Reading the interface of a minibinder for an RsbRD domain

The starting design is a 77-residue, four-helix minibinder. Its second and third helices flank one target loop, while its own loops and nearby helix ends meet the target's helices. The target is the RsbT co-antagonist protein RsbRD N-terminal domain-containing protein from Clostridia, possibly just one domain of it. Every structure and binding change here is computed, not observed.

Target sequence: MEQAALDLKSLLTDNKDTLLTKWFHLVLETYPKETARHFGNQKSQFANPIGHNIFEGLDEIYDELSQYANEDRIFKALDRILRITAVQDLSPSKAVSFLFLLKRVVREGLAEELREGKCLQELLDFEDKVDQSILLAFNIYLECRETIYKMRLHEVKTRCDILERINQYNN

Starting design: GLKEFAEERLEFIGKYLPVIAEDLRELLERVENGEESIEEAEEDVENFREIIKSFASERLSELIEEFLEAILEMAKQ

Predicted complex (target, then binder):
Amino acid sequence: MEQAALDLKSLLTDNKDTLLTKWFHLVLETYPKETARHFGNQKSQFANPIGHNIFEGLDEIYDELSQYANEDRIFKALDRILRITAVQDLSPSKAVSFLFLLKRVVREGLAEELREGKCLQELLDFEDKVDQSILLAFNIYLECRETIYKMRLHEVKTRCDILERINQYNN
Amino acid sequence: GLKEFAEERLEFIGKYLPVIAEDLRELLERVENGEESIEEAEEDVENFREIIKSFASERLSELIEEFLEAILEMAKQ
Repeated sequence: MEQAALDLKSLLTDNKDTLLTKWFHLVLETYPKETARHFGNQKSQFANPIGHNIFEGLDEIYDELSQYANEDRIFKALDRILRITAVQDLSPSKAVSFLFLLKRVVREGLAEELREGKCLQELLDFEDKVDQSILLAFNIYLECRETIYKMRLHEVKTRCDILERINQYNN
Repeated sequence: GLKEFAEERLEFIGKYLPVIAEDLRELLERVENGEESIEEAEEDVENFREIIKSFASERLSELIEEFLEAILEMAKQ
């Protein structure tokens, strides 16, 4: 059907491999150079666990956003990625910035197909969904960071308790 | 012994980093089933050690390291 080629959903699906790969590489560029090189190796989940799980999360988010679908699946995919960045001590803006990159990737990667306002309303609706996902990602990241901070507080309390016992023993 | 020690660490790791805990559980299962040579286990362990260098939590890194050492001991058996 000729109309399927003008549908943004079809364009995102047909071009997924290219757009997802570009998106993944841009996300890796937000990391320090040596870290990004290690994560860019996509051999196996055991050879590159962080890079593998980042790619899998982006793959899931791409599918859900391109189909305007299940918010629970978007939440789960975001949570999996953002728990990784929470243990890596990234700033909140850096941790969620990967979703802004998707809007750029789509506009640049489909520039010819979107020429002259083709699919404009569909593109605006897609970008609204991305924006809502950014807001959700910010909230998820805060919860992930709070969990890590509670773990760190427990570590500090344990060390203080050990030091107090040592001090009492020496007195 | 070793299996229970490793599983205890996975429970704690899973509370904070479930995707990595899933990867570590699959590694445990492969080693338990004899599907991983000691050379393969050493390589997989070293790759995870590189990953935990990026972590900001000493306790999470320690839990993963303790798990990884148990994996190597199990692979030798």

Each candidate is built from, and compared with, the current lead, initially the starting design. Residues belong to the binder unless marked as the target's.

The first candidate has proline in place of Val19, which rests against target Asn53, Arg80 and Ile84, and phenylalanine in place of Glu50, which grazes target His38. Is this beneficial, detrimental or neutral?

Prediction: Beneficial, and both changes enter the lead. Pro19 keeps valine's partners, while Phe50 covers target Glu34, Thr35 and His38. Proline may steady the start of helix 2 and the ring may bury more surface, but their contributions cannot be separated.

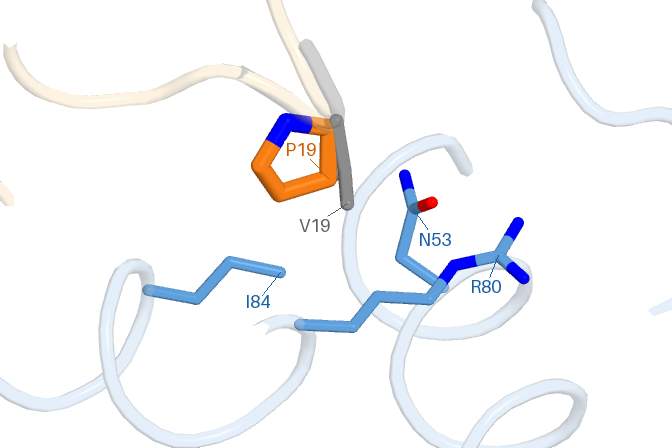
Proline (orange) in place of Val19 (gray), beside target Asn53, Arg80 and Ile84 (blue). Dashes in these pictures mark polar contacts in a single prediction; the discussion ignores those that don't recur across predictions.

Assume glycine in place of Lys15, alanine in place of Asp23 and leucine in place of Phe55. Lys15's backbone hydrogen-bonds to target Arg83, Asp23 bonds to target Gln45 and Asn53, and Phe55 touches target Val87. Is binding predicted to drop?

Prediction: No, it rises sharply, and all three changes are kept. Ala23 meets target Pro49, while Gly15 and Leu55 make only light contact. Tyr16, Pro19 and Asn47 gain hydrogen bonds, so smaller side chains may let the binder settle better.

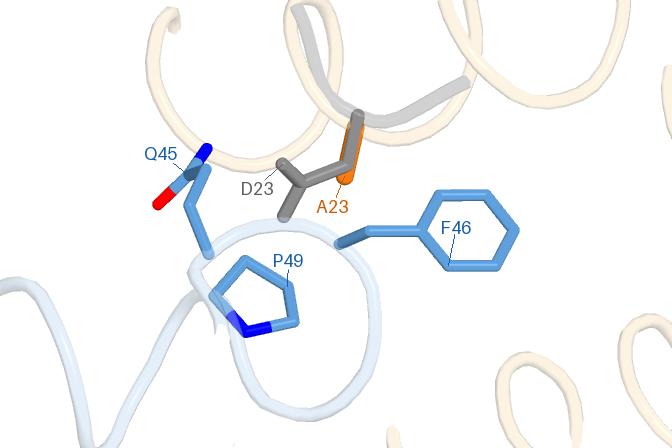
Alanine in place of Asp23, with the old binder overlaid on the new pose, near target Gln45, Phe46 and Pro49.

Next come phenylalanine in place of Leu17, isoleucine in place of Glu22 and tyrosine in place of Glu26. Leu17 contacts target Arg83, Ile84 and Val87, Glu22 brushes target Gln45, and Glu26 touches target Phe46. Gain, loss or neutral?

Prediction: Loss. Phe17 also reaches target Ile50, and Ile22 and Tyr26 lie by target Phe46, but Leu27 and Arg30 lose that ring. The added bulk may displace helix 2.

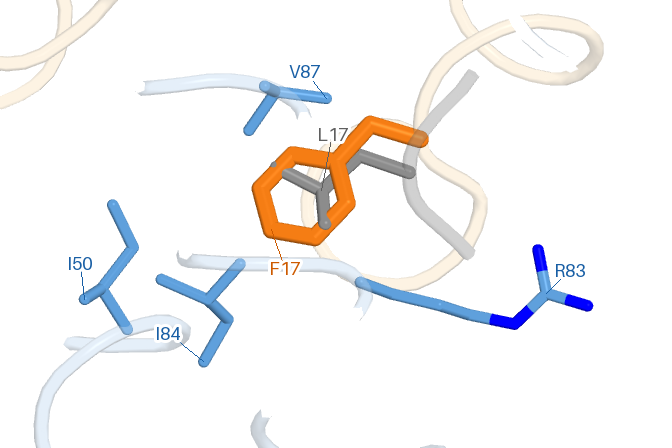
Phenylalanine in place of Leu17, with target Ile50, Arg83, Ile84 and Val87.

Take tryptophan in place of Pro18, phenylalanine in place of Asn47 and tyrosine in place of Leu55. Pro18 leans on target Arg83, Asn47 hydrogen-bonds to target His38 and Ala47, and Leu55 skims target Val87. Does binding improve?

Prediction: No, it becomes much worse. Tyr55 nestles among target Tyr31, Ile50, Ile84, Val87 and Gln88, but Trp18 makes only glancing contact and Phe47 cannot form asparagine's bonds. Helix 2 also loses contacts, suggesting that filling one hollow may not offset disruption elsewhere.

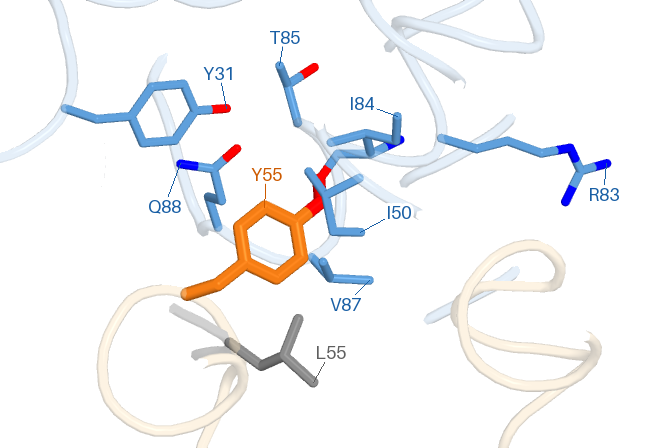
Tyrosine in place of Leu55, among target Tyr31, Ile50, Ile84, Val87 and Gln88.

Which label suits tyrosine in place of Asp44, which touches target Phe46, with asparagine in place of Ser57, which grazes target Val87: beneficial, detrimental or neutral?

Prediction: Beneficial, and both join the lead. Tyr44 lies against target Phe46, plausibly a better partner for that ring than a charged group. Asn57 touches target Val87 and hydrogen-bonds to its backbone. Either change could be responsible.

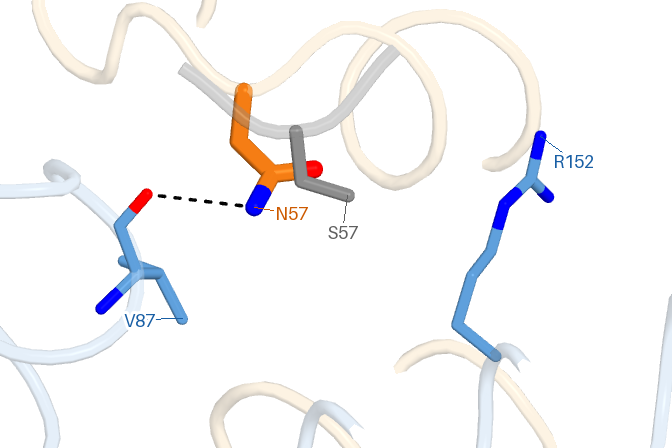
Asparagine in place of Ser57, near target Val87 and Arg152.

Suppose the only change is lysine in place of Arg30, which rests on target Phe46. Should binding fall?

Prediction: No, it stays about level, and the lead stands. Lysine keeps the contact, probably because it offers a similar long, positively charged side chain.

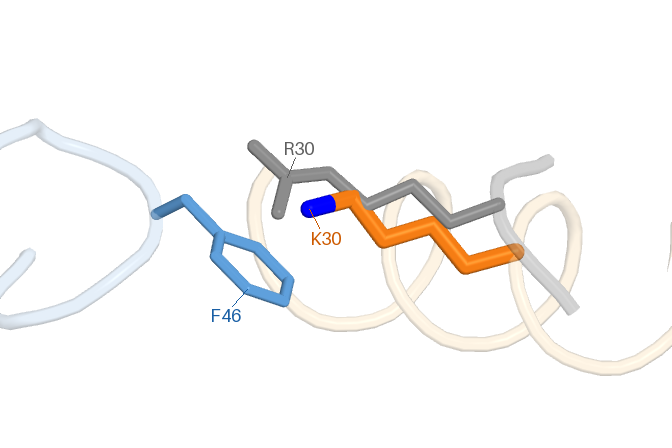
Lysine in place of Arg30, beside target Phe46.

Another candidate has tyrosine in place of Phe50, which covers target Glu34, Thr35 and His38, and serine in place of Ala56, which has no consistent partner. Is it a gain, a loss or neutral?

Prediction: Neutral, so neither is kept. Tyr50 retains target Glu34 and His38, and Ser56 hydrogen-bonds to the backbone of target Val87 and Asp89. Contacts lost by Asn47, Ser54 and Leu55 may cancel the additions.

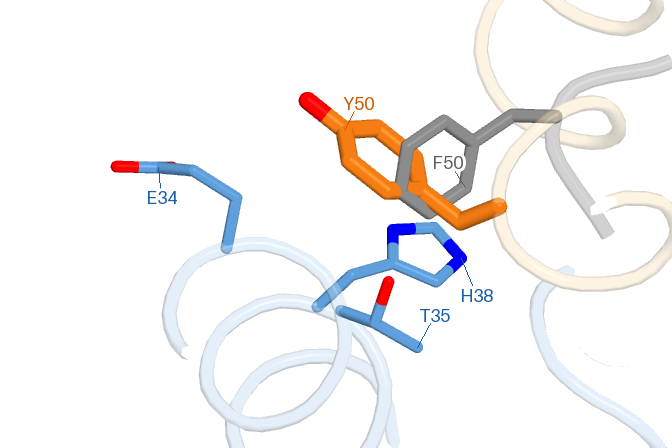
Tyrosine in place of Phe50, with target Glu34, Thr35 and His38.

Consider methionine in place of Tyr16 and threonine in place of Leu55. Tyr16 touches target Ile148 and hydrogen-bonds to target Glu155, while Leu55 now contacts target Ile50 and Gln88. Is binding any better?

Prediction: No, it is far worse. Met16 trades tyrosine's partners for target Met151, and Thr55 exchanges leucine's packing for a bond to the backbone of target Val87. Losing either the aromatic ring or the nonpolar bulk could be costly.

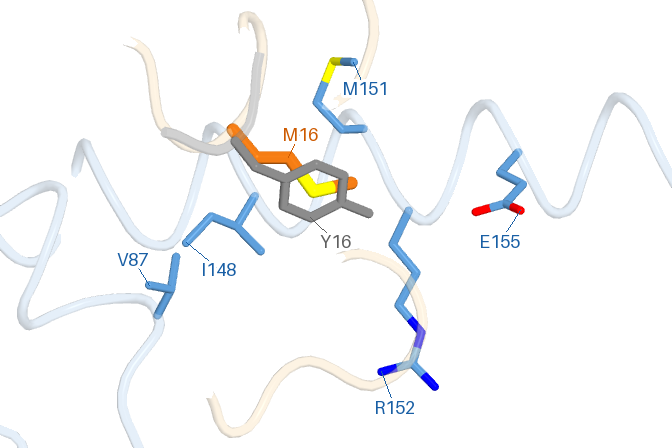
Methionine in place of Tyr16, near target Ile148, Met151 and Glu155.

Now put valine in place of Phe48, which touches target Pro49, and methionine in place of Phe50, over target Glu34, Thr35 and His38. Beneficial, detrimental or neutral?

Prediction: Neutral, leaving the lead unchanged. Val48 has no lasting target contact, and Met50 keeps target Glu34 and His38. Neither ring appears essential.

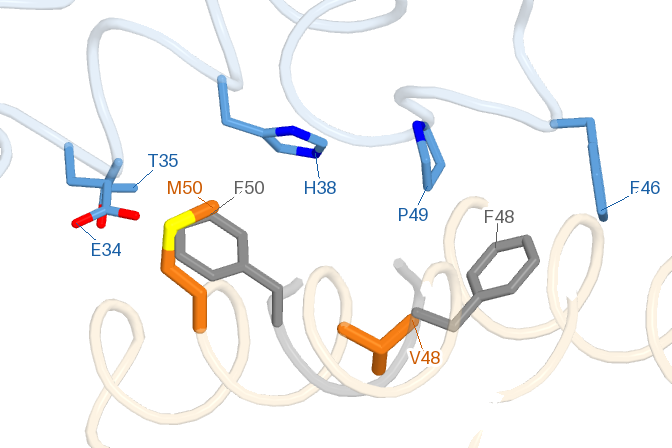
Valine in place of Phe48 and methionine in place of Phe50, with target Glu34, His38 and Pro49.

Assume histidine in place of Tyr16, the partner of target Ile148 and Glu155, and glutamate in place of Phe50, beside target Glu34, Thr35 and His38. Is a drop expected?

Prediction: Yes, a large one. His16 contacts only target Met151, and Glu50 only target His38. Histidine may lack tyrosine's reach, while glutamate, the starting residue at 50, may be repelled by target Glu34.

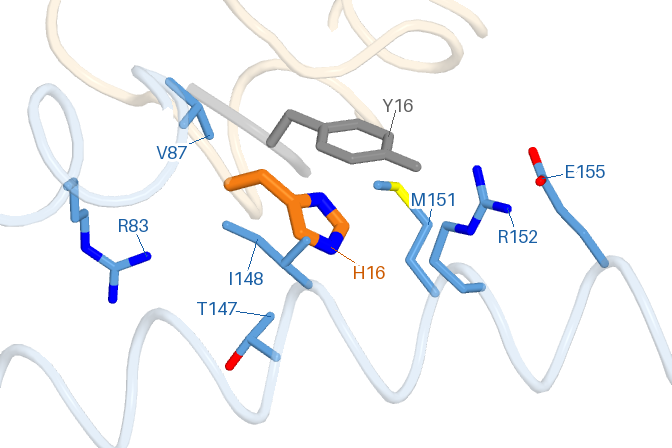
Histidine in place of Tyr16, near target Ile148, Met151 and Glu155.

This candidate has phenylalanine in place of Gly15, isoleucine in place of Tyr44 and phenylalanine in place of Asn47. Gly15 brushes target Arg83 and Met151, Tyr44 lies on target Phe46, and Asn47 bonds to the backbone of target Ala47. Gain, loss or neutral?

Prediction: A large loss. The binder cannot be placed reliably, so contacts offer no explanation. Phe47 appears in an earlier large loss too, making it a suspect, though it is never tested alone.

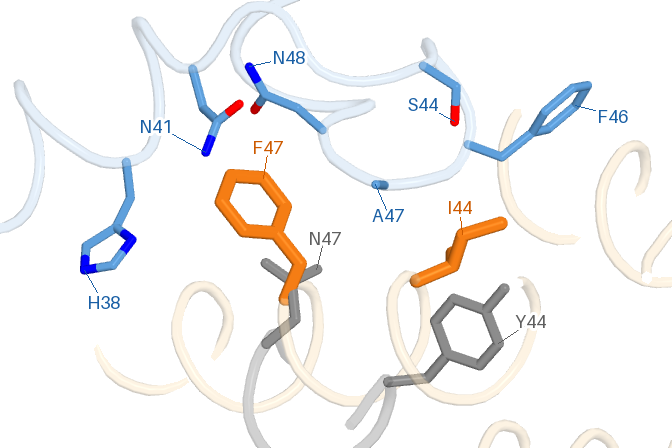
Isoleucine in place of Tyr44 and phenylalanine in place of Asn47, near target His38, Phe46 and Ala47.

Ile51 sits loosely against target His38, Ala47, Asn48, Pro49 and Ile50. Does histidine in place of Ile51 improve binding?

Prediction: Yes, and this candidate becomes the current lead. His51 fits against target Phe39, Asn48, Pro49 and Ile50, hydrogen-bonding to Asn48 and the backbone of Ile50. This lone change earns the credit, probably because a flat ring with polar nitrogens suits a partly polar hollow.

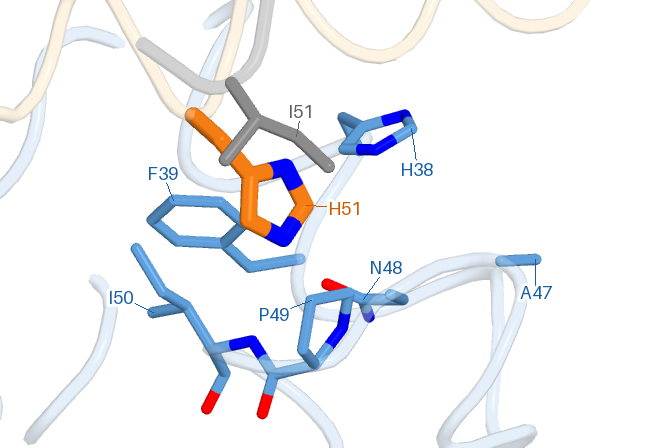
Histidine in place of Ile51, among target Phe39, Asn48, Pro49 and Ile50.

Take proline in place of Glu26, which touches target Phe46, and histidine in place of Leu60, which rests on target Val87. Is the pair beneficial, detrimental or neutral?

Prediction: Strongly detrimental. Pro26 keeps its partner, but Leu27 loses it, and His60 only skims target Val87, Ile148 and Arg152. Proline may distort the middle of helix 2, and histidine may be too polar for leucine's site.

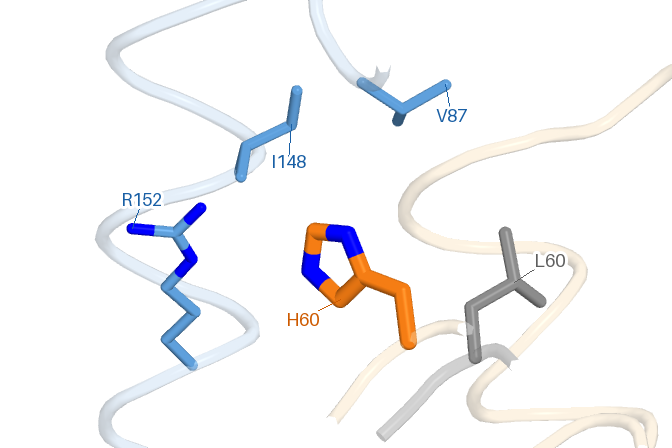
Histidine in place of Leu60, near target Val87, Ile148 and Arg152.

Suppose histidine in place of Ala23, lysine in place of Arg59 and glutamine in place of Leu60. Ala23 lies against target Phe46 and Pro49, Arg59 forms a salt bridge with target Glu155, and Leu60 contacts target Val87. Is binding predicted to weaken?

Prediction: Yes, greatly. No dependable arrangement of the complex emerges, so crowding at 23 and polarity at 60 are only guesses at the cause.

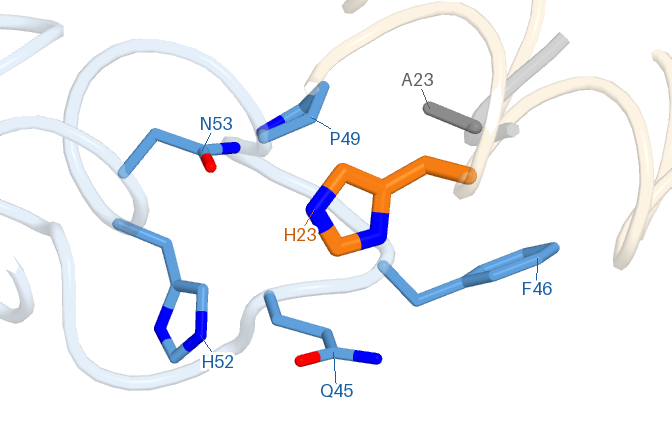
Histidine in place of Ala23, near target Gln45, Phe46, Pro49 and Asn53.

Is methionine in place of Glu26, which leans on target Phe46, a gain, a loss or neutral?

Prediction: Neutral, and the lead stays. Met26 touches the same ring, suggesting that glutamate's charge matters little here.

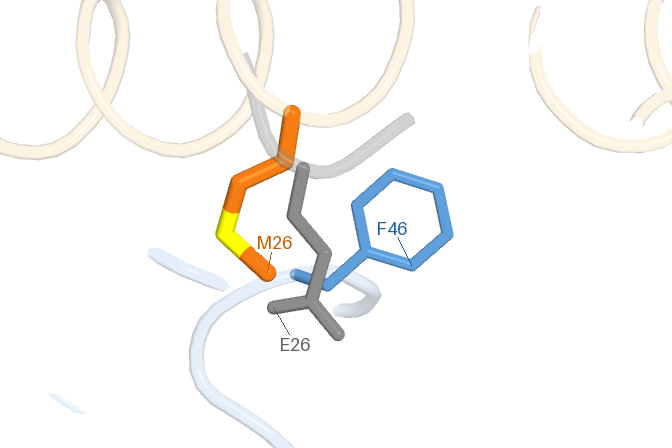
Methionine in place of Glu26, beside target Phe46.

Consider lysine in place of Arg30, against target Phe46, with valine in place of Phe50, against target Glu34 and His38. Does this strengthen binding?

Prediction: No, it is roughly neutral, and neither is kept. Lys30 preserves its contact, and Val50 meets target Thr35 and His38. A small nonpolar side chain seems sufficient at 50.

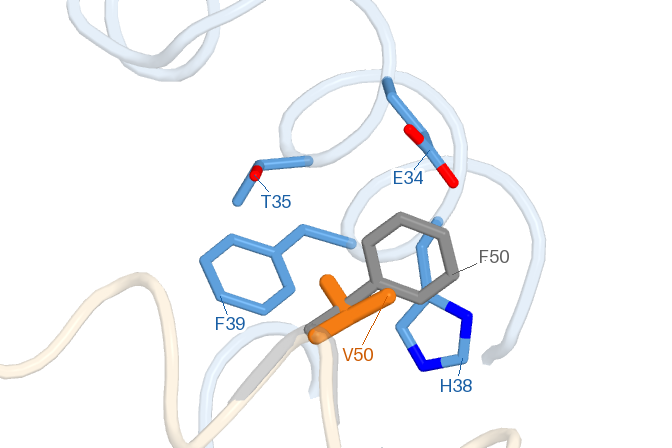
Valine in place of Phe50, with target Glu34, Thr35, His38 and Phe39.

The best design overall is the candidate that introduces His51. It also carries Gly15, Pro19, Ala23, Tyr44, Phe50, Leu55 and Asn57, and is predicted to bind far better than the start, with a confidently modelled interface.

Final design: GLKEFAEERLEFIGGYLPPIAEALRELLERVENGEESIEEAEEYVENFRFHIKSLANERLSELIEEFLEAILEMAKQ

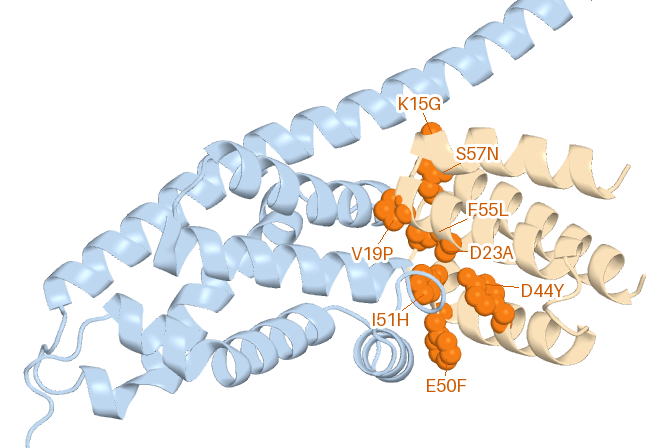
The final complex, with the target pale blue, the binder pale orange and the changed side chains as orange spheres.

The predictions favor enclosing the target's Phe46 loop with a small Ala23, nonpolar Leu27 and aromatic Tyr44, while His51 supplies both packing and hydrogen bonds. They also favor Tyr16 against target Ile148 and Met151, and leucines at 17, 55 and 60 around target Ile84 and Val87. Pro19 bonds to target Gln45 through its backbone, and Arg59 pairs with target Glu155. Position 26 accepts methionine, 30 accepts lysine, and 50 tolerates varied uncharged side chains.

The predictions disfavor replacing Tyr16, putting phenylalanine at 47, polar residues at 55 or 60, proline at 26, and extra bulk at 15, 17, 18 or 23. These warnings come from combined changes, so each remains tentative.